Researcher: The target is a response regulator from Gracilimonas, possibly just one domain of it.

Target sequence: MMSSKPVILYIDDEHINLFLFGRLMDKYFEVLTASSGPEGLRKLDEHPEIKVVITDLRMPKMDGLEFVEKAKSKFNDRPYLILSGFEKSDEVKEAIDEGLVQEYIQKPYSSEVVANRILESIPS

Starting antibody Fv, with heavy (HC) and light (LC) chains each numbered sequentially: VH: QVQLVQSGAEVKKPGASVKVSCKASGYTFTNYYITWVRQAPGQGLEWMGWINPQYGITNYAQRLQGRVTMTTDTSTSTAYMELRSLRSDDTAVYYCARQPLSSRGPPERRDVPWGQGTLVTVSS VL: DIQMTQSPSSLSASVGDRVTITCRASQSIDDRLNWYQQKPGKAPKLLISADNTRASGVPSRFSGSGSGTDFTLTISSLQPDDFATYYCQQRYSLSGTFGQGTKLEIK

Backbone model:
Amino acid sequence: MMSSKPVILYIDDEHINLFLFGRLMDKYFEVLTASSGPEGLRKLDEHPEIKVVITDLRMPKMDGLEFVEKAKSKFNDRPYLILSGFEKSDEVKEAIDEGLVQEYIQKPYSSEVVANRILESIPS
Amino acid sequence: QVQLVQSGAEVKKPGASVKVSCKASGYTFTNYYITWVRQAPGQGLEWMGWINPQYGITNYAQRLQGRVTMTTDTSTSTAYMELRSLRSDDTAVYYCARQPLSSRGPPERRDVPWGQGTLVTVSS
Amino acid sequence: DIQMTQSPSSLSASVGDRVTITCRASQSIDDRLNWYQQKPGKAPKLLISADNTRASGVPSRFSGSGSGTDFTLTISSLQPDDFATYYCQQRYSLSGTFGQGTKLEIK
Repeated sequence: MMSSKPVILYIDDEHINLFLFGRLMDKYFEVLTASSGPEGLRKLDEHPEIKVVITDLRMPKMDGLEFVEKAKSKFNDRPYLILSGFEKSDEVKEAIDEGLVQEYIQKPYSSEVVANRILESIPS
Repeated sequence: QVQLVQSGAEVKKPGASVKVSCKASGYTFTNYYITWVRQAPGQGLEWMGWINPQYGITNYAQRLQGRVTMTTDTSTSTAYMELRSLRSDDTAVYYCARQPLSSRGPPERRDVPWGQGTLVTVSS
Repeated sequence: DIQMTQSPSSLSASVGDRVTITCRASQSIDDRLNWYQQKPGKAPKLLISADNTRASGVPSRFSGSGSGTDFTLTISSLQPDDFATYYCQQRYSLSGTFGQGTKLEIK
């Protein structure tokens, strides 16, 4: 019986999406949010307890792939997932093949399906 | 051929309630938010709130909190806005509009189609 | 809530004029600003979406600029069909608040 929920970080430049994700995932996780790649990097610095990082793909200035590259260069001991409303590009497929991104999940999503995918990604 | 068709004009007395419908067609209903906006005679646009049809999650303007309820029926692709305890200053044209889930991507995925509007007159 | 302030409130102009309308947000909204055109008795119509992106089918004489707190809608050469009221809307926060509008009238 777990006494606390795993901590996860979700990055999305749409505040409505941050709100929705938090509301949908709250019963499974303690959800931290960031509205930009740089904010996400700061959250990773501040919160070593983050077990899984989930990011939107299309964000201004620092997109999801650039965010994962930068984050993983310093915090490589946890999985990085993409949650996107867009089709998987060749660049994303390559990132998955290389192990940069562990999983790609398309919006809109079932909260139970996404929660299970995140739980399965946590190293035991 | 995206269309949002609203219910007809209504005349109400103070203290009554009104429920405006907005039937959507030409797209996948659960892939977009529905936003409600009103416009009093001679006045500007006032944001009322939004609903996510997939999850039933809503957010309302603070000055309407407690008096407004937004719902959807996904089986009929119809959104509803109910405003209770009507006052004379609730006299307005009420619009529904389809809001994209992301502000990114090509222009055709960012369009905001509007319903034709529903006049609600509140008078004693 | 993020307050959106448009200026001017009204504007008189002639066909062929270059017209600018401004919108200021009470805090940064990054690039999350929509511009709408509304004619009397009609629903608003989207002109410009985030990152100053012109909506499909909108004439190229309409353009948006700015980011952060200060935004501008420009009509490069005013046409008879452009006399209308223009609204900005922020789509940054959970609320989607509008500016008060700018009425563009024929001179």

Modeller: All structures and binding effects here are computed, and only experiments could confirm them.

Researcher: What happens with isoleucine in place of HC Trp50?

Modeller: Predicted binding is essentially unchanged, so the starting design remains the baseline. In CDR-H2, Trp50 lies against target Ile16 and Phe19, while isoleucine reaches only Ile16. HC Ile57 picks up Phe19 and LC Leu94 meets target His15, which may compensate.

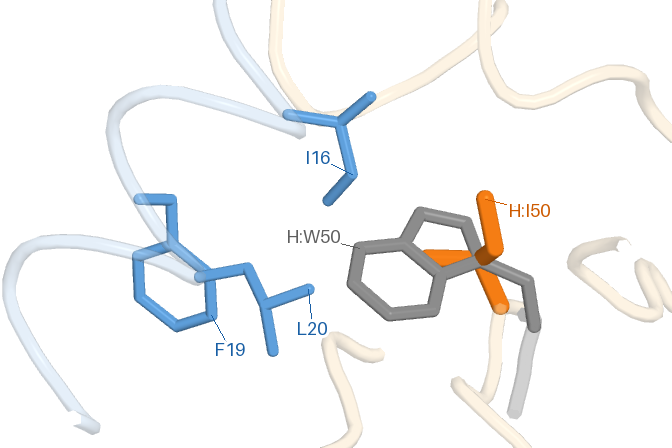
Isoleucine in place of HC Trp50 near target Ile16, Phe19 and Leu20, with the old side chain gray, the new one orange and target residues blue. The close-ups each come from a single predicted structure, whose polar contacts are dashed; the text goes by what most predictions agree on, which may be fewer bonds.

Researcher: And arginine in place of HC Asn52, with isoleucine in place of HC Ser102?

Modeller: That gives a large predicted loss. Originally Asn52 grazes target Leu20, and Ser102 in CDR-H3 brushes target Glu14 and Phe86. The variant has no reliably modelled pose, so crowding by the larger side chains is only a guess.

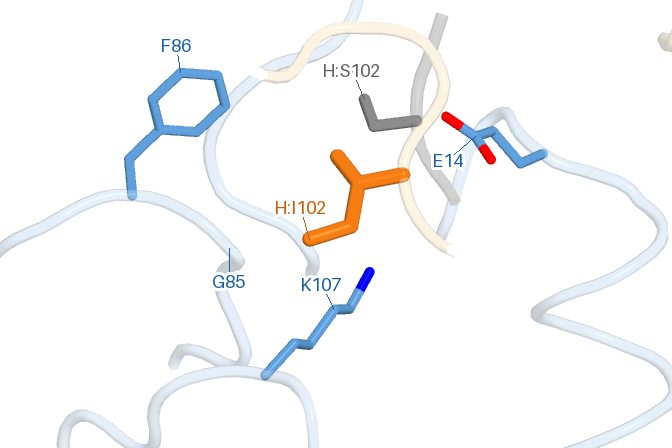
Isoleucine in place of HC Ser102, with target Glu14, Gly85, Phe86 and Lys107.

Researcher: What about aspartate in place of HC Tyr55 and valine in place of LC Arg32?

Modeller: The variant underperforms in silico. Aspartate keeps the contact with target Leu24 but lacks the tyrosine's hydrogen bond to the target Tyr109 backbone. In CDR-L1, Arg32 forms salt bridges with target Asp13 and Glu14 and bonds to the Asp13 backbone, whereas valine hardly reaches Asp13. Either swap could be responsible.

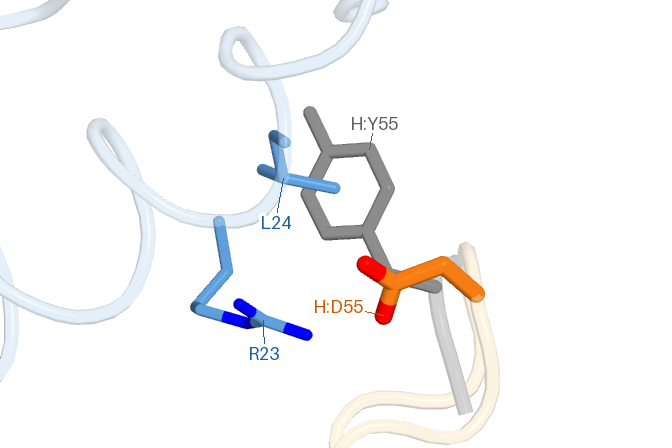
Aspartate in place of HC Tyr55 near target Arg23 and Leu24, with the old binder overlaid on the new pose.

Researcher: How does proline in place of HC Ile57 fare, alongside glycine in place of LC Arg32?

Modeller: Predicted binding is reduced. Ile57 rests against Leu20, Arg23 and Leu24 on a target helix, but proline only skims Arg23. Glycine makes no lasting target contact. LC Arg91 gains a salt bridge to target Glu14, apparently too little to offset the surface given up.

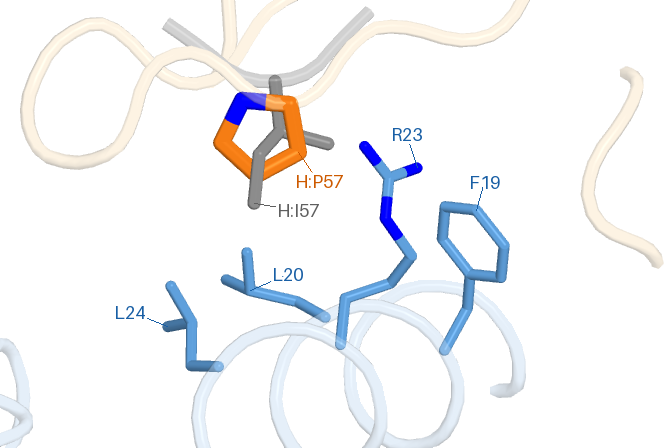
Proline in place of HC Ile57, with target Phe19, Leu20, Arg23 and Leu24.

Researcher: Suppose we have isoleucine in place of HC Tyr33 and tryptophan in place of HC Gln54?

Modeller: This brings a predicted gain and becomes the baseline. Tryptophan keeps the glutamine's hydrogen bond to the target Tyr109 backbone and adds contact with target Pro108. In CDR-H1, isoleucine retains target Ile16 but releases Leu20, which HC Trp50 now covers. An aromatic ring against proline is a plausible benefit, though the swaps cannot be judged separately.

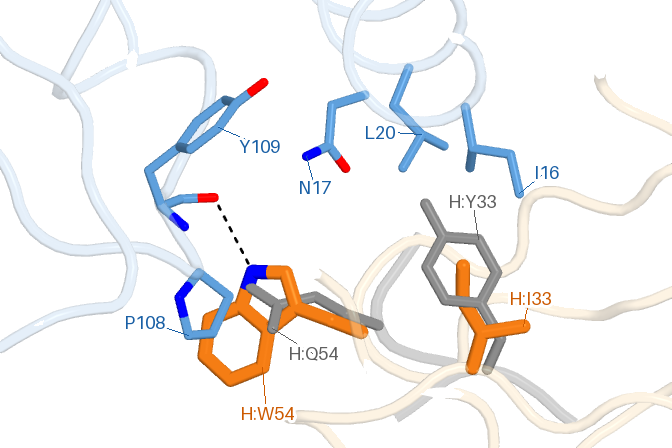
Isoleucine in place of HC Tyr33 and tryptophan in place of HC Gln54, with target Ile16, Asn17, Leu20, Pro108 and Tyr109.

Researcher: What does glutamate in place of HC Arg109 do?

Modeller: Predicted binding is improved, and the swap is carried forward. The CDR-H3 arginine bonds to the target Gly85 backbone and leans on Phe86. Glutamate instead forms a salt bridge with target Arg58. Matching that positive charge seems to outweigh losing the old contacts, including a hydrogen bond from the HC Leu101 backbone to target Asn17.

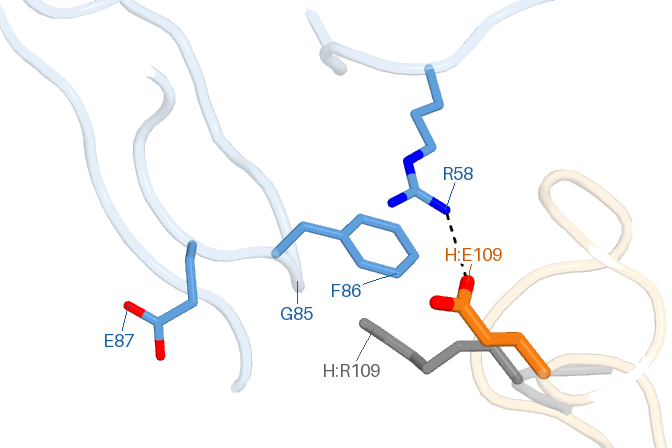
Glutamate in place of HC Arg109, with target Arg58, Gly85, Phe86 and Glu87.

Researcher: Consider phenylalanine in place of HC Tyr55 and isoleucine in place of LC Tyr92.

Modeller: The predicted loss is large. Phenylalanine still touches target Leu24 and Tyr109 but has no hydroxyl for the bond to the Tyr109 backbone. In CDR-L3, isoleucine preserves a backbone hydrogen bond to target His15 without the ring's packing. Both losses may matter, though they hardly explain so steep a drop.

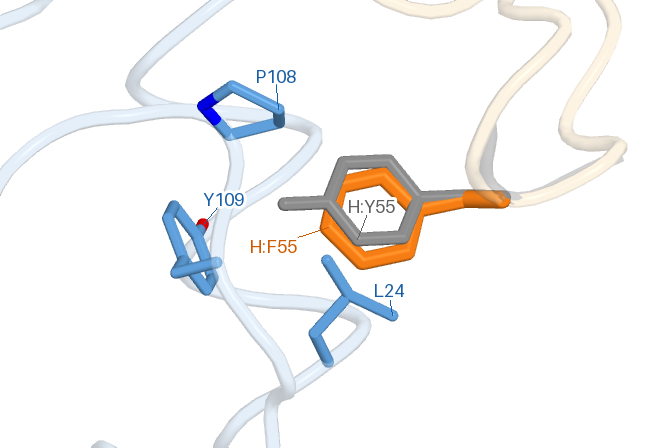
Phenylalanine in place of HC Tyr55, with target Leu24, Pro108 and Tyr109.

Researcher: And lysine in place of HC Tyr55, together with lysine in place of HC Arg104?

Modeller: Predicted binding falls below the baseline. Lys55 keeps target Leu24 and finds a salt bridge with target Glu112, but leaves Tyr109. Lys104 stays against target Pro60 without the arginine's salt bridge to Asp13, so equal charge does not ensure equal contacts. HC Trp54 also loses its hold on target Pro108 and Tyr109, suggesting a wider disturbance.

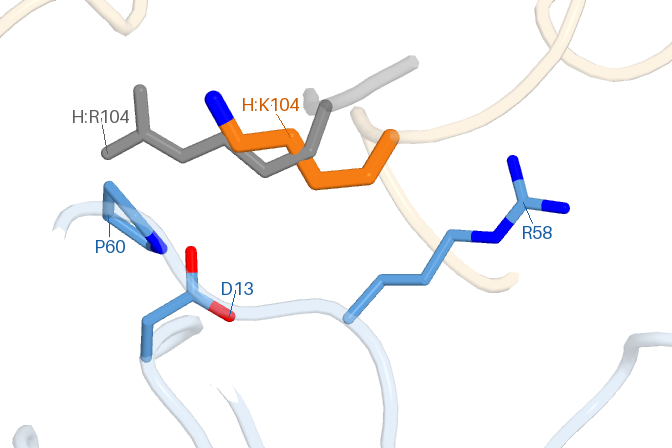
Lysine in place of HC Arg104, with target Asp13, Arg58 and Pro60.

Researcher: What about serine in place of LC Leu94?

Modeller: Predicted binding holds about level, and the baseline keeps leucine. Serine, though small and polar, still touches target Ile16 and Phe19. Elsewhere, HC Thr58 and Asn59 engage target Arg23 and Phe19 respectively, while HC Ser102 leaves target Phe86 and HC Arg104 loses its salt bridge. These shifts may cancel.

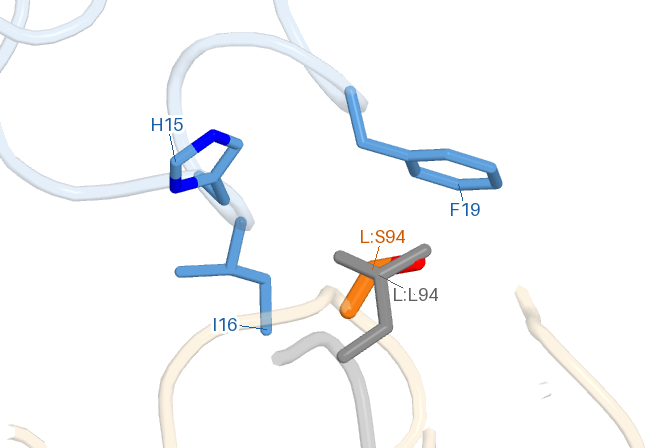
Serine in place of LC Leu94, with target His15, Ile16 and Phe19.

Researcher: How about leucine in place of both HC Tyr55 and HC Glu109?

Modeller: The pair underperforms the baseline in silico. Leu55 touches target Leu24 but loses both the packing and the hydrogen bond at Tyr109. Leu109 lies against target Phe86 and cannot form the salt bridge to Arg58. Nonpolar contact alone appears a poor exchange for those polar interactions.

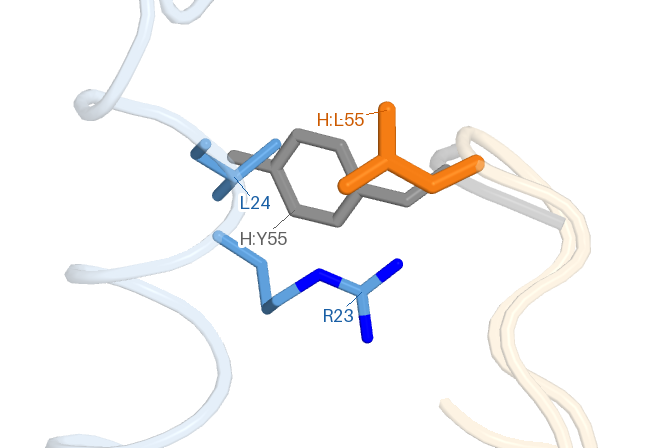
Leucine in place of HC Tyr55 near target Arg23 and Leu24, with the old binder overlaid on the new pose.

Researcher: What comes of arginine in place of HC Asn52 with phenylalanine in place of HC Ser103?

Modeller: Predicted binding is sharply reduced. In the baseline, Ser103 hydrogen-bonds to target Glu14 through both backbone and side chain, and Asn52 lightly touches target Leu20. The variant's pose is too uncertain to read contacts from. Arg52 features in both variants with this problem, making it a suspect, but it never appears alone.

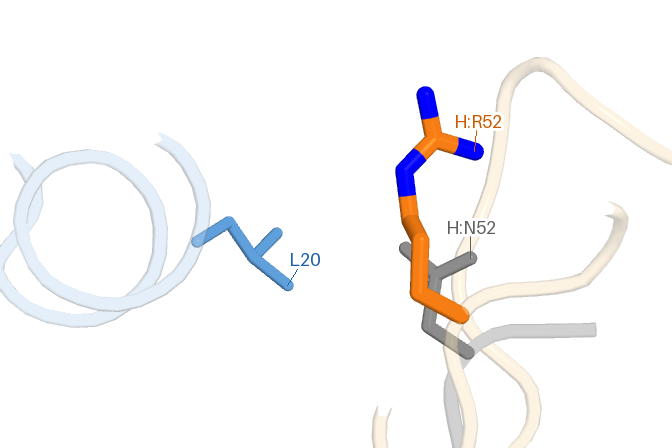
Arginine in place of HC Asn52, with target Leu20.

Researcher: And phenylalanine in place of both HC Trp54 and LC Arg32?

Modeller: This variant outperforms the baseline in silico and replaces it. Phe54 sits against target Pro108 and Tyr109, without tryptophan's hydrogen bond. Phe32 gives up the salt bridges and backbone bond but still covers target Asp13 and Glu14. LC Tyr92 now bonds to target His15 through its side chain instead of its backbone. The contacts don't readily explain the gain; perhaps burying fewer polar groups costs less in shed water.

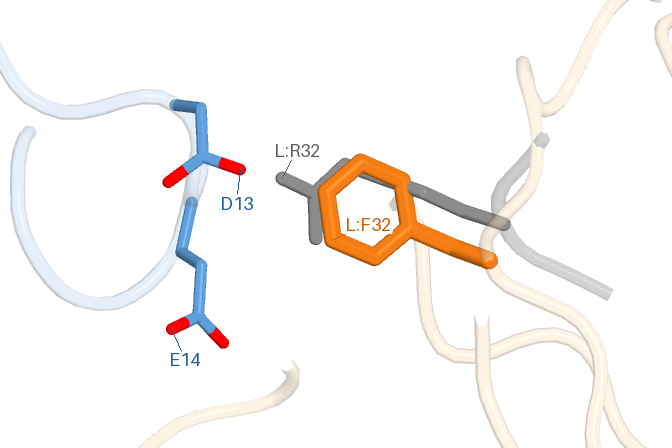
Phenylalanine in place of LC Arg32, with target Asp13 and Glu14.

Researcher: What about isoleucine in place of HC Thr30 and glycine in place of LC Phe32?

Modeller: The result is a predicted loss. Threonine and isoleucine alike only graze target Pro108, while glycine abandons the ring's contact with target Asp13 and Glu14. That points toward the glycine, consistent with the earlier variants carrying small residues there, though it is not isolated.

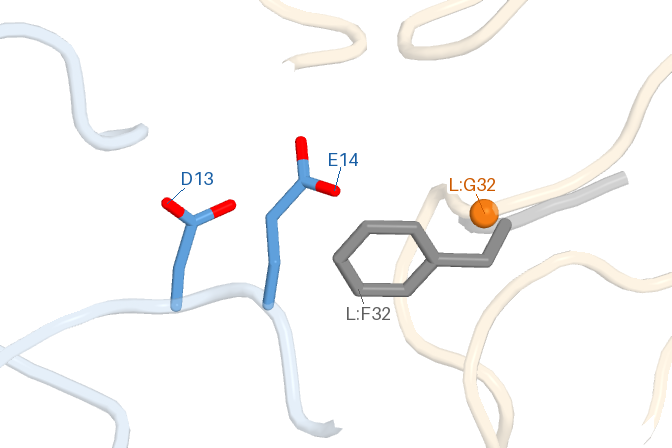
Glycine in place of LC Phe32, with target Asp13 and Glu14.

Researcher: And tyrosine in place of HC Glu109, with tryptophan in place of LC Phe32?

Modeller: Predicted binding is reduced. Tyrosine keeps the contact that glutamate makes with target Phe86 in this baseline, but loses the salt bridge to Arg58. Tryptophan still covers target Asp13 and Glu14 and adds a bond to the Asp13 backbone. The missing salt bridge is the likelier cause, although the bigger ring could contribute.

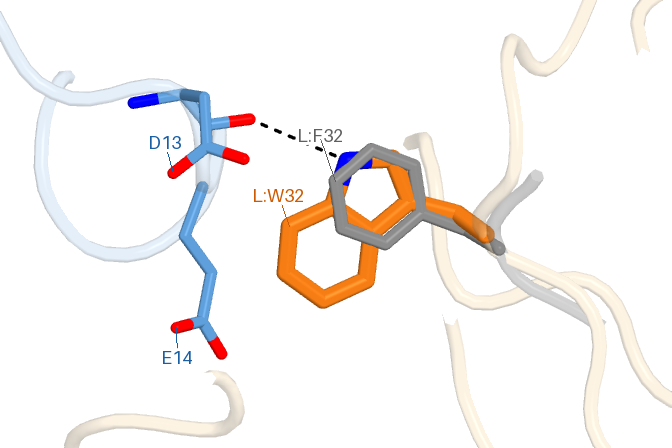
Tryptophan in place of LC Phe32, with target Asp13 and Glu14.

Researcher: Which design comes out best overall?

Modeller: The one carrying HC Ile33, Phe54 and Glu109 with LC Phe32. It shows a large predicted gain over the start, and its interface is modelled with confidence.

Its sequence is: VH: QVQLVQSGAEVKKPGASVKVSCKASGYTFTNYIITWVRQAPGQGLEWMGWINPFYGITNYAQRLQGRVTMTTDTSTSTAYMELRSLRSDDTAVYYCARQPLSSRGPPEERDVPWGQGTLVTVSS VL: DIQMTQSPSSLSASVGDRVTITCRASQSIDDFLNWYQQKPGKAPKLLISADNTRASGVPSRFSGSGSGTDFTLTISSLQPDDFATYYCQQRYSLSGTFGQGTKLEIK

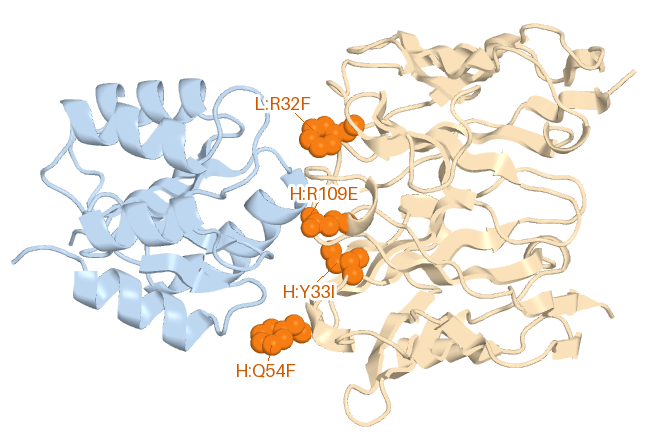
The final complex, with the target pale blue, the binder pale orange and side chains that differ from the start as orange spheres.

Researcher: So what does this target want from a binder?

Modeller: The predictions favor nonpolar cover for the target's helical patch of Ile16, Phe19, Leu20 and Leu24, supplied by HC Trp50, HC Ile57 and LC Leu94, with some tolerance at HC 50 and LC 94. At target Pro108 and Tyr109, they favor an aromatic at HC 54 and tyrosine at HC 55, whose hydroxyl bonds to the backbone.

Target Arg58 suits an acid at HC 109, the only gain traced to a single swap. Target Asp13 and Glu14 take polar contacts from HC Arg104 and Ser103 and cover from phenylalanine at LC 32, while LC Tyr92 holds target His15.

Though the evidence comes from paired swaps, the predictions argue against small residues at LC 32, arginine at HC 52, proline at HC 57, replacing HC Tyr55 and removing the negative charge at HC 109.